The target is a HEAT repeat domain-containing protein from Providencia.

Target sequence: MDKVIVGMLTKLTFRVNDEIKIAAISALGDFKATIEYNDAIIRIIDLCQDPNKEVAVSAINTLSKLSIYFLHSSLPKH

Starting antibody Fv, numbered sequentially along each chain: VH: QVQLQESGPGLVKPSQTLSLTCSFSGFSLDDDFEDVGWIRQPSGKGLEWLAHIEFNDSKSYNPSLKSRLTISKDTSKNQVSLKITSVTAADTAVYFCARQTFSSARLYDWGQGTLVTVSS VL: DIQMTQSTSSLSASVGDRVTITCRASQDVSDQFSWYQQKPGKAVKLLIYYIRHLQSGVPSRFSGSGSGTDYTLTISSLQQEDFATYFCLQQSDYPLTFGQGTKLEIK

Co-folded model of the target and the binder:
Amino acid sequence: MDKVIVGMLTKLTFRVNDEIKIAAISALGDFKATIEYNDAIIRIIDLCQDPNKEVAVSAINTLSKLSIYFLHSSLPKH
Amino acid sequence: QVQLQESGPGLVKPSQTLSLTCSFSGFSLDDDFEDVGWIRQPSGKGLEWLAHIEFNDSKSYNPSLKSRLTISKDTSKNQVSLKITSVTAADTAVYFCARQTFSSARLYDWGQGTLVTVSS
Amino acid sequence: DIQMTQSTSSLSASVGDRVTITCRASQDVSDQFSWYQQKPGKAVKLLIYYIRHLQSGVPSRFSGSGSGTDYTLTISSLQQEDFATYFCLQQSDYPLTFGQGTKLEIK
């Protein structure tokens, strides 16, 4: 379920409307599953350089929220 | 590793239904959240996207072929099928299937293609 | 439908040349833009996605750039294996559409 939502949110980050982009970027930060979806991570990193400052700030904040998930998995994934 | 292979009839008569199957290995539509699409290329011409089916069974079709297309999947067999009804000579092409990530604009694993000729 | 135009259908070059291939979209494609390489008898190969990101295994002599409606693929020093046909693709809106292709030939 969460992985489907992450994929849909990632698609929404490609909308031209900046309010929709920002909402999708922010929501991606709310799902741990986002770190398992490389296309989402690559997209958020690209959006940190978006010419719209509000989009870029949202992407930076979301990447920061997600970074804590990278610090820990002490158990190997299959 | 990842492989996709198209199979089809080779030759089809006008007005008949063309049926194509993409058999793949190295990924699963449901487990890996991958989509599969169909693209065709008439001889000496460009690529035309036909349809894709998402892991969640959502389907998208090229509107230029109107309701002649049907895409379906059989996840247990790792197969995706495409049917094109009422074929004409304009449907003569090499047909490719390709793997696509659910959320991105990349068709990153392609089959080698299968030629279908529509001729009386 | 979004139309993708590769104005040059054929381009001749020599090994070692810097080559630029262009693609123009009829509207903004919002980073949903990629480049593909096609050689006879081989599967189509993804080169670049999201305008500028190299697919795994693609040599660094390939690069992509552009924004909005104008995009370029650059090969910085052409190699023998780079003679092929190159296609752009947009996935911003359905139907997905490709450019007509640019064939890169030996001079």

Every structure here is a computed model, and every binding outcome is a prediction from those models, not a measurement.

The first mutant is VL D31H. Predicted verdict: loss. In the working design, VL Asp31 lies against target Phe14 and forms a salt bridge with target Arg43. The mutant has no reliable placement on the target, probably because histidine lacks the negative charge that pairs with the arginine.

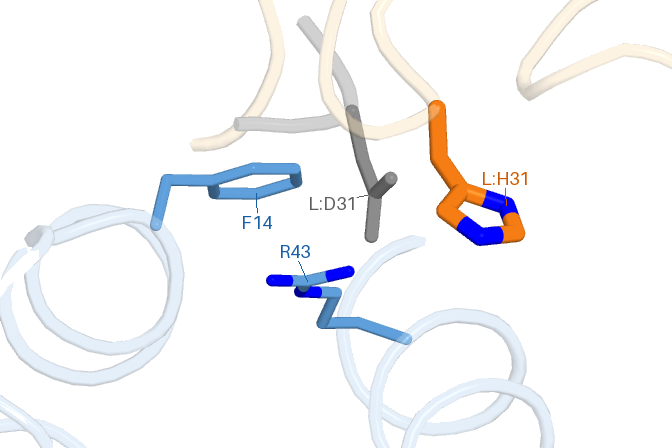
VL D31H beside target Phe14 and Arg43, with the old side chain gray, the new one orange and target residues blue. In every panel, a dashed line is a polar contact in that particular model; only those that persist from model to model count as bonds in the text.

The model suggests that VH F33G+F55W with VL Q32L+I51A leaves affinity lower than before. VH Phe33 rests on target Lys3, VH Phe55 on target Val4 and VL Gln32 on target Phe14, while VL Ile51 makes no lasting contact. One ring is removed and another enlarged, but the mutant's pose is too uncertain to show which change matters.

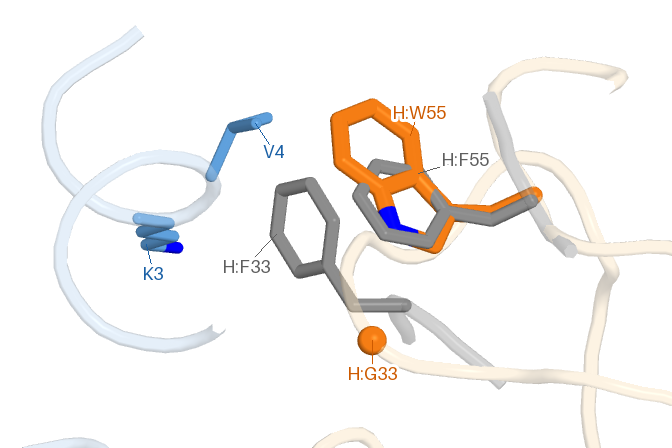
VH F55W+F33G laid onto the earlier pose, with target Lys3 and Val4.

The predicted binding call for VH F33Y+F102L with VL S30N+H53Y is a loss. Besides VH Phe33, this replaces VH Phe102, which covers target Gly7 and Met8, and two hydrogen-bonding residues. VL Ser30 bonds to the backbone of target Phe14, and VL His53 to target Asp46. No dependable pose emerges, and the changes cannot be judged separately.

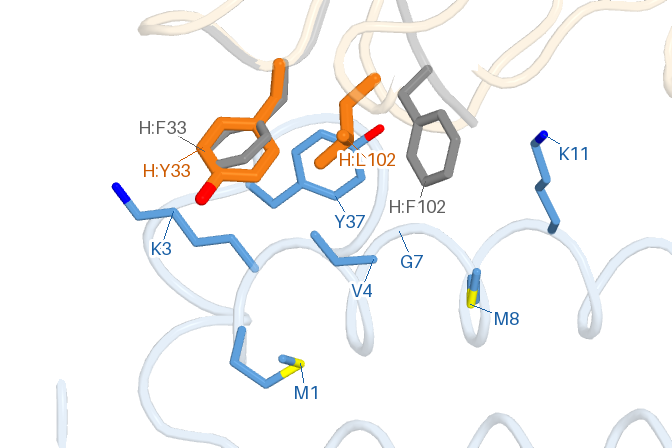
VH F102L+F33Y laid onto the earlier pose, with target residues including Lys3, Gly7 and Met8.

For binding, VL H53M is predicted to be harmful. VL His53 sits against target Ile42 and Asp46, hydrogen bonding to the latter, whereas the mutant cannot be placed with confidence. Methionine could suit the isoleucine but offers the carboxylate no good partner, so this spot seems to need more than hydrophobic bulk.

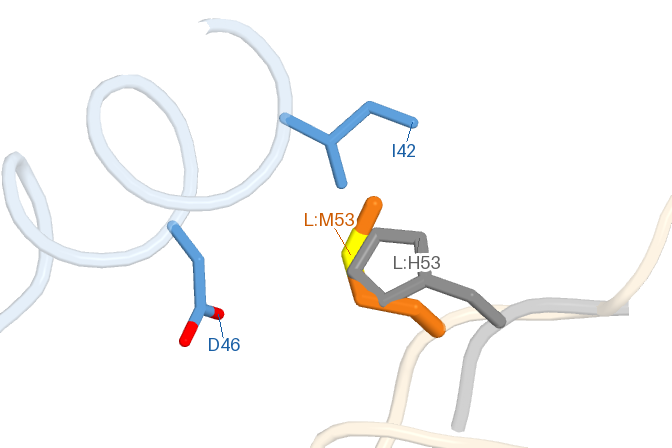
VL H53M with target Ile42 and Asp46.

Next is VH F33G+F102Y+R106Y with VL Q32L. Predicted verdict: loss. Replacing VH Arg106 removes the charge behind a salt bridge to target Asp39, and the side chains facing target Lys3, Gly7, Met8 and Phe14 change too. The lost charge is a plausible cost, though the unresolved pose singles out nothing.

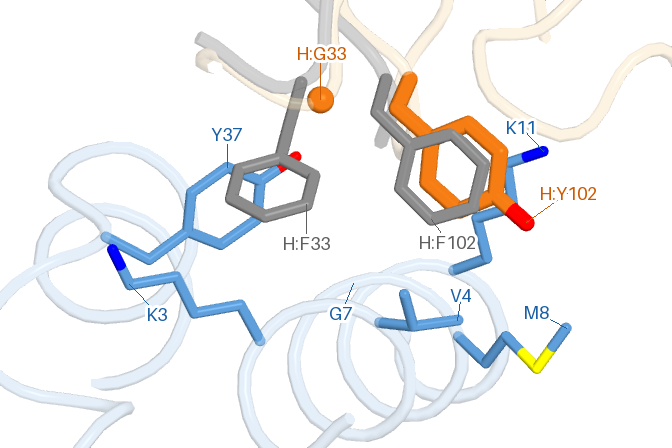
VH F102Y+F33G laid onto the earlier pose, with target residues including Lys3, Gly7 and Met8.

The model suggests that VH F33R+N56W+F102I+S104N lowers affinity. VH Asn56 has no stable contact, and VH Ser104 only grazes target Asp39. The other two changes remove aromatic rings from the target's N-terminal helix, and one brings a positive charge toward target Lys3. Either might hurt, but there is no trustworthy pose to check.

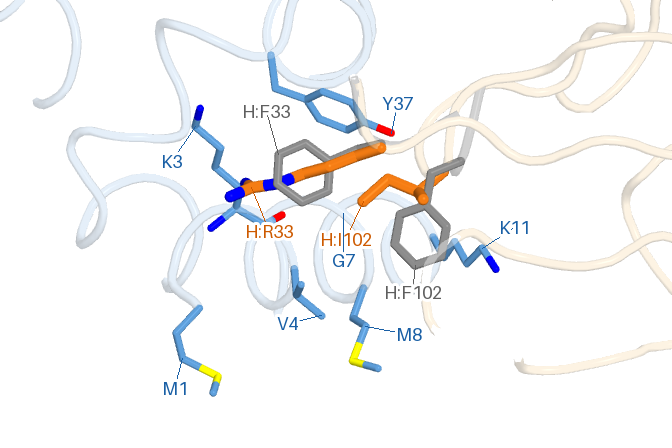
VH F102I+F33R laid onto the earlier pose, with target residues including Lys3, Gly7 and Met8.

The computed call for VL D31K is a loss. Lysine puts a like charge where the aspartate pairs with target Arg43, and the model again finds no convincing arrangement. Since histidine also fares worse, the missing acid is the simplest explanation for both.

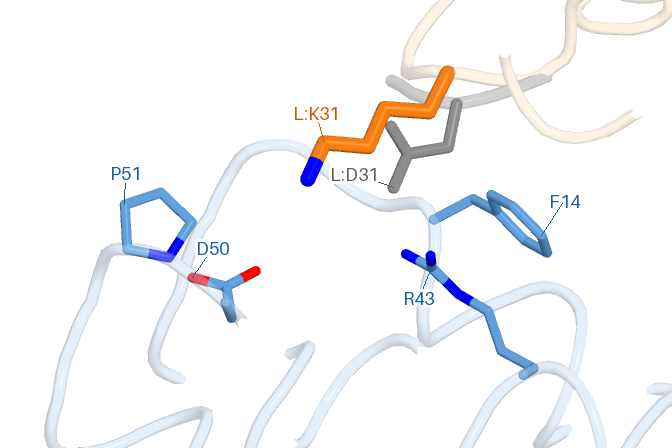
VL D31K with target Phe14, Arg43, Asp50 and Pro51.

VH F102A is expected to harm binding. Target Gly7 has no side chain, which leaves room for the ring of VH Phe102 to lie close to the helix and against target Met8. Alanine is probably too small to cover that surface, and the mutant's position becomes uncertain.

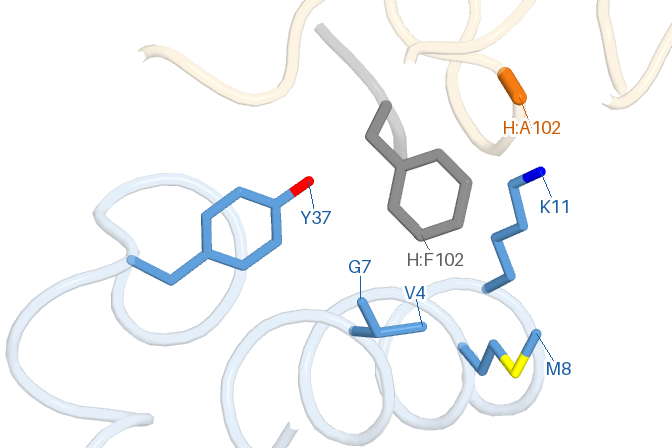
VH F102A laid onto the earlier pose, with target residues including Gly7, Met8 and Lys11.

The next mutant is VH D32E+S60N with VL Q32L+S92Y. Predicted verdict: gain. VL Tyr92 reaches target loop residues Arg15 and Val16, where serine had no steady contact. VL Leu32 keeps the contact with target Phe14, now through a nonpolar side chain, and neither VH change engages the target consistently. Elsewhere, VH Ser103 gains a hydrogen bond to the backbone of target Gly7 and packing on target Lys11, while VH Ser104 meets target Phe14. The added loop coverage is a likely contributor, though it is not isolated. All four changes enter the working design.

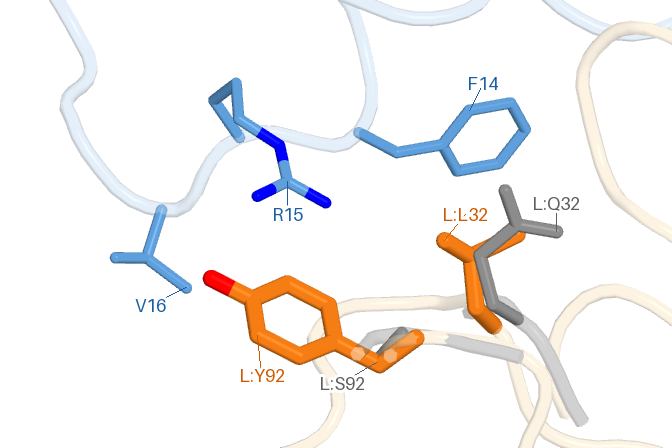
VL S92Y+Q32L with target Phe14, Arg15 and Val16.

The model suggests that VH A105L leaves affinity higher than before. Neither alanine nor leucine keeps in contact with the target, so the contacts do not explain the gain. Leucine might help support CDR-H3. The change is carried forward.

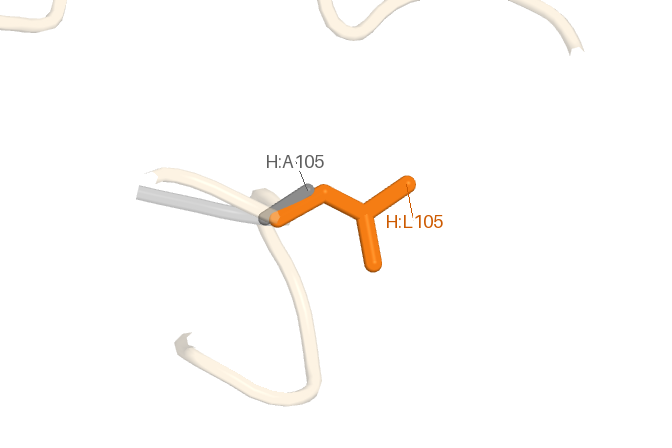
VH A105L, with no target residue close enough to be drawn.

The predicted call for VH F33G alone is a loss. VH Phe33 by now spans target Lys3, Gly7 and Tyr37, whereas glycine only brushes Lys3. VH Ser103 also loses its bond to the backbone of target Gly7, its packing on target Lys11 and its own backbone's bond to target Tyr37, though it picks up a hydrogen bond to target Asp39. The ring appears both to cover the target and to help seat CDR-H3.

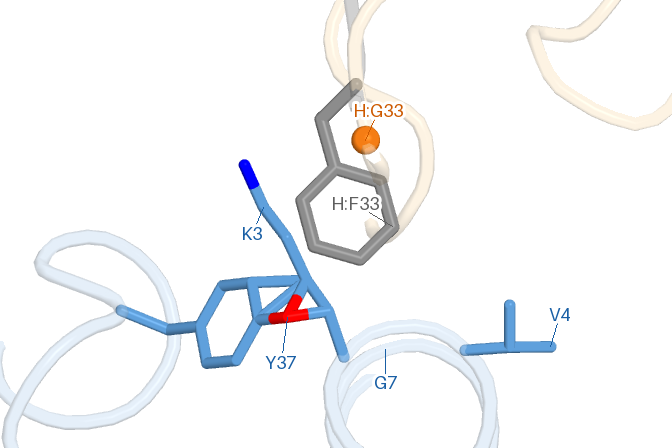
VH F33G with target Lys3, Val4, Gly7 and Tyr37.

For binding, VH F33G+S103N with VL H53R is predicted to be very harmful. VH Ser103 fits among target Thr10, Lys11 and Tyr37, hydrogen bonding to Tyr37 and the Gly7 backbone. VL His53 at this stage only rests against target Ile42. The drop exceeds that of VH F33G alone, perhaps because asparagine crowds the serine's niche. With no credible pose, the extra cost cannot be assigned.

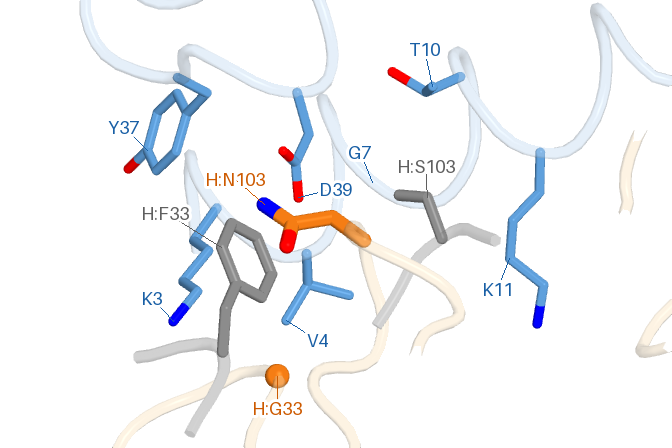
VH S103N+F33G with target residues including Lys3, Gly7, Thr10 and Tyr37.

Next comes VH F102Y+R106G with VL L32S+Y50A. Predicted verdict: large loss. VH Tyr102 keeps target Gly7 and Lys11 but loses Met8, and VH Gly106 gives up the salt bridge to target Asp39. VL Ser32 hardly reaches target Phe14. VL Ala50 loses the tyrosine's packing on target Phe14, Ile42 and Arg43 and its hydrogen bond to Asp39. The binder shifts, pulling VH Ser103 off target Gly7, Thr10 and Lys11. The backbones of VH Asp30 and Glu32 now bond to target Lys3, but VH Glu32 also nears the like charge of target Asp39. The damage probably reflects several anchors going at once.

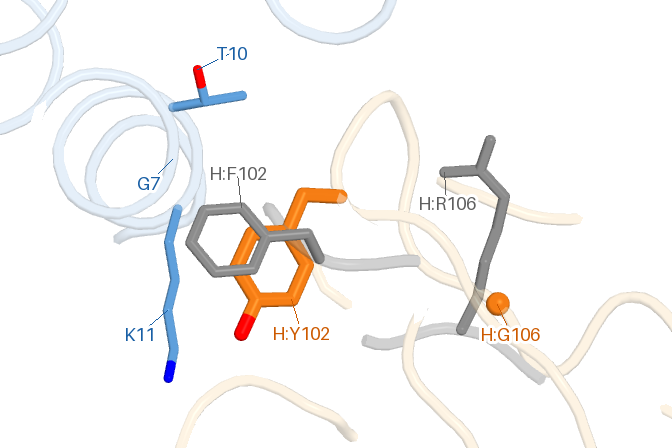
VH F102Y+R106G with target Gly7, Thr10 and Lys11, the old binder laid onto the new pose.

The model suggests that VH F33Y leaves affinity about where it was. Tyrosine keeps the packing on target Lys3 and Tyr37, loses target Gly7 and adds a hydrogen bond to the Lys3 backbone. Either ring seems adequate, and the working design keeps phenylalanine.

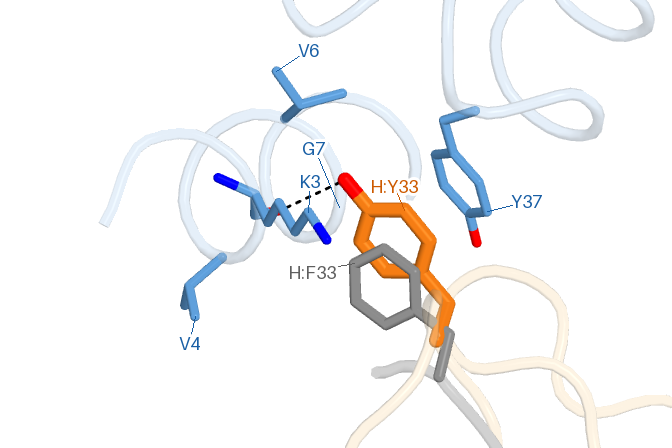
VH F33Y with target residues including Lys3, Gly7 and Tyr37.

The predicted call for VL S30G+R52K+H53R is a gain. VL Arg53 still lies against target Ile42 and adds a salt bridge to target Asp46, chemistry that suits this mixed patch. VL Gly30 gives up the bond to the target Phe14 backbone and just skims target Val16, while position 52 stays out of contact. VL Tyr92 gains hydrogen bonds with target Arg15 and the Val16 backbone, and VL Asp93 forms a salt bridge with Arg15. These gains apparently outweigh the loss of hydrogen bonds from the VH Ser103 backbone to target Tyr37, and from VH Ser104 and VL Tyr50 to target Asp39. No change is isolated, and all three are kept.

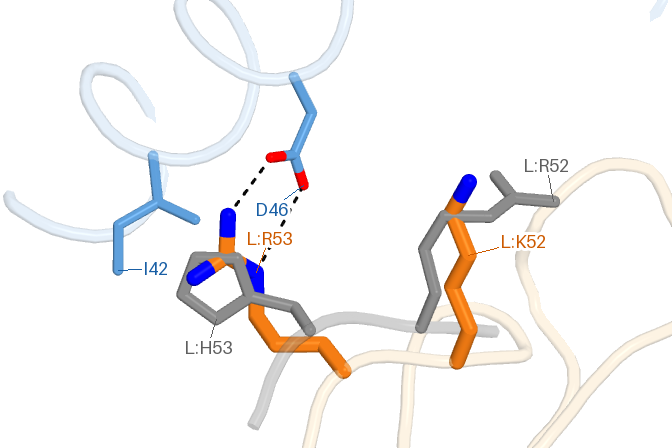
VL H53R+R52K with target Ile42 and Asp46.

The best design carries VH D32E+S60N+A105L and VL S30G+Q32L+R52K+H53R+S92Y. It is predicted to bind far better than the start, with moderate confidence in the modeled interface.

Final sequence: VH: QVQLQESGPGLVKPSQTLSLTCSFSGFSLDDEFEDVGWIRQPSGKGLEWLAHIEFNDSKNYNPSLKSRLTISKDTSKNQVSLKITSVTAADTAVYFCARQTFSSLRLYDWGQGTLVTVSS VL: DIQMTQSTSSLSASVGDRVTITCRASQDVGDLFSWYQQKPGKAVKLLIYYIKRLQSGVPSRFSGSGSGTDYTLTISSLQQEDFATYFCLQQYDYPLTFGQGTKLEIK

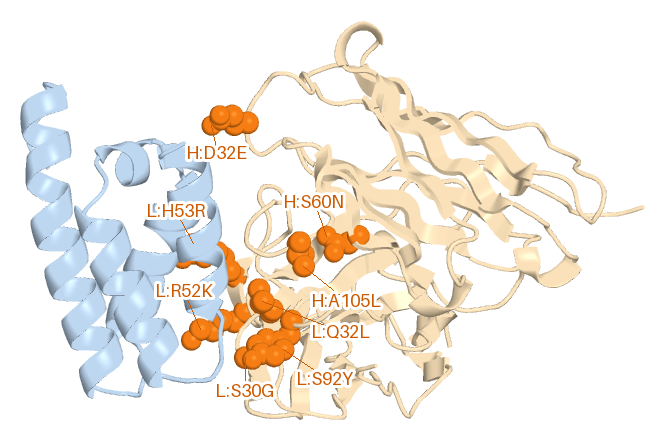
The whole final complex, with the target pale blue, the binder pale orange and side chains that differ from the start as orange spheres.

The predictions favor aromatic cover of the target's N-terminal helix: phenylalanine or tyrosine at VH 33 against Lys3 and Tyr37, and phenylalanine at VH 102 over Gly7 and Met8. The best design also keeps a small hydrogen-bonding serine at VH 103 and surrounds target Phe14 with VL Leu32, VL Tyr50 and VH Ser104. Leucine is preferred to alanine at VH 105, for reasons the contacts do not show.

The models also favor matched charges, most clearly VL Asp31 with target Arg43. With less direct evidence, they support VH Glu54 with target Lys11, VH Arg106 with target Asp39, VL Arg53 with target Asp46, and VL Tyr92 and Asp93 at the target's Arg15 loop. They argue against shrinking the rings at VH 33 or 102, replacing the acid at VL 31 with histidine or lysine, putting methionine at VL 53, and stripping several anchoring side chains together.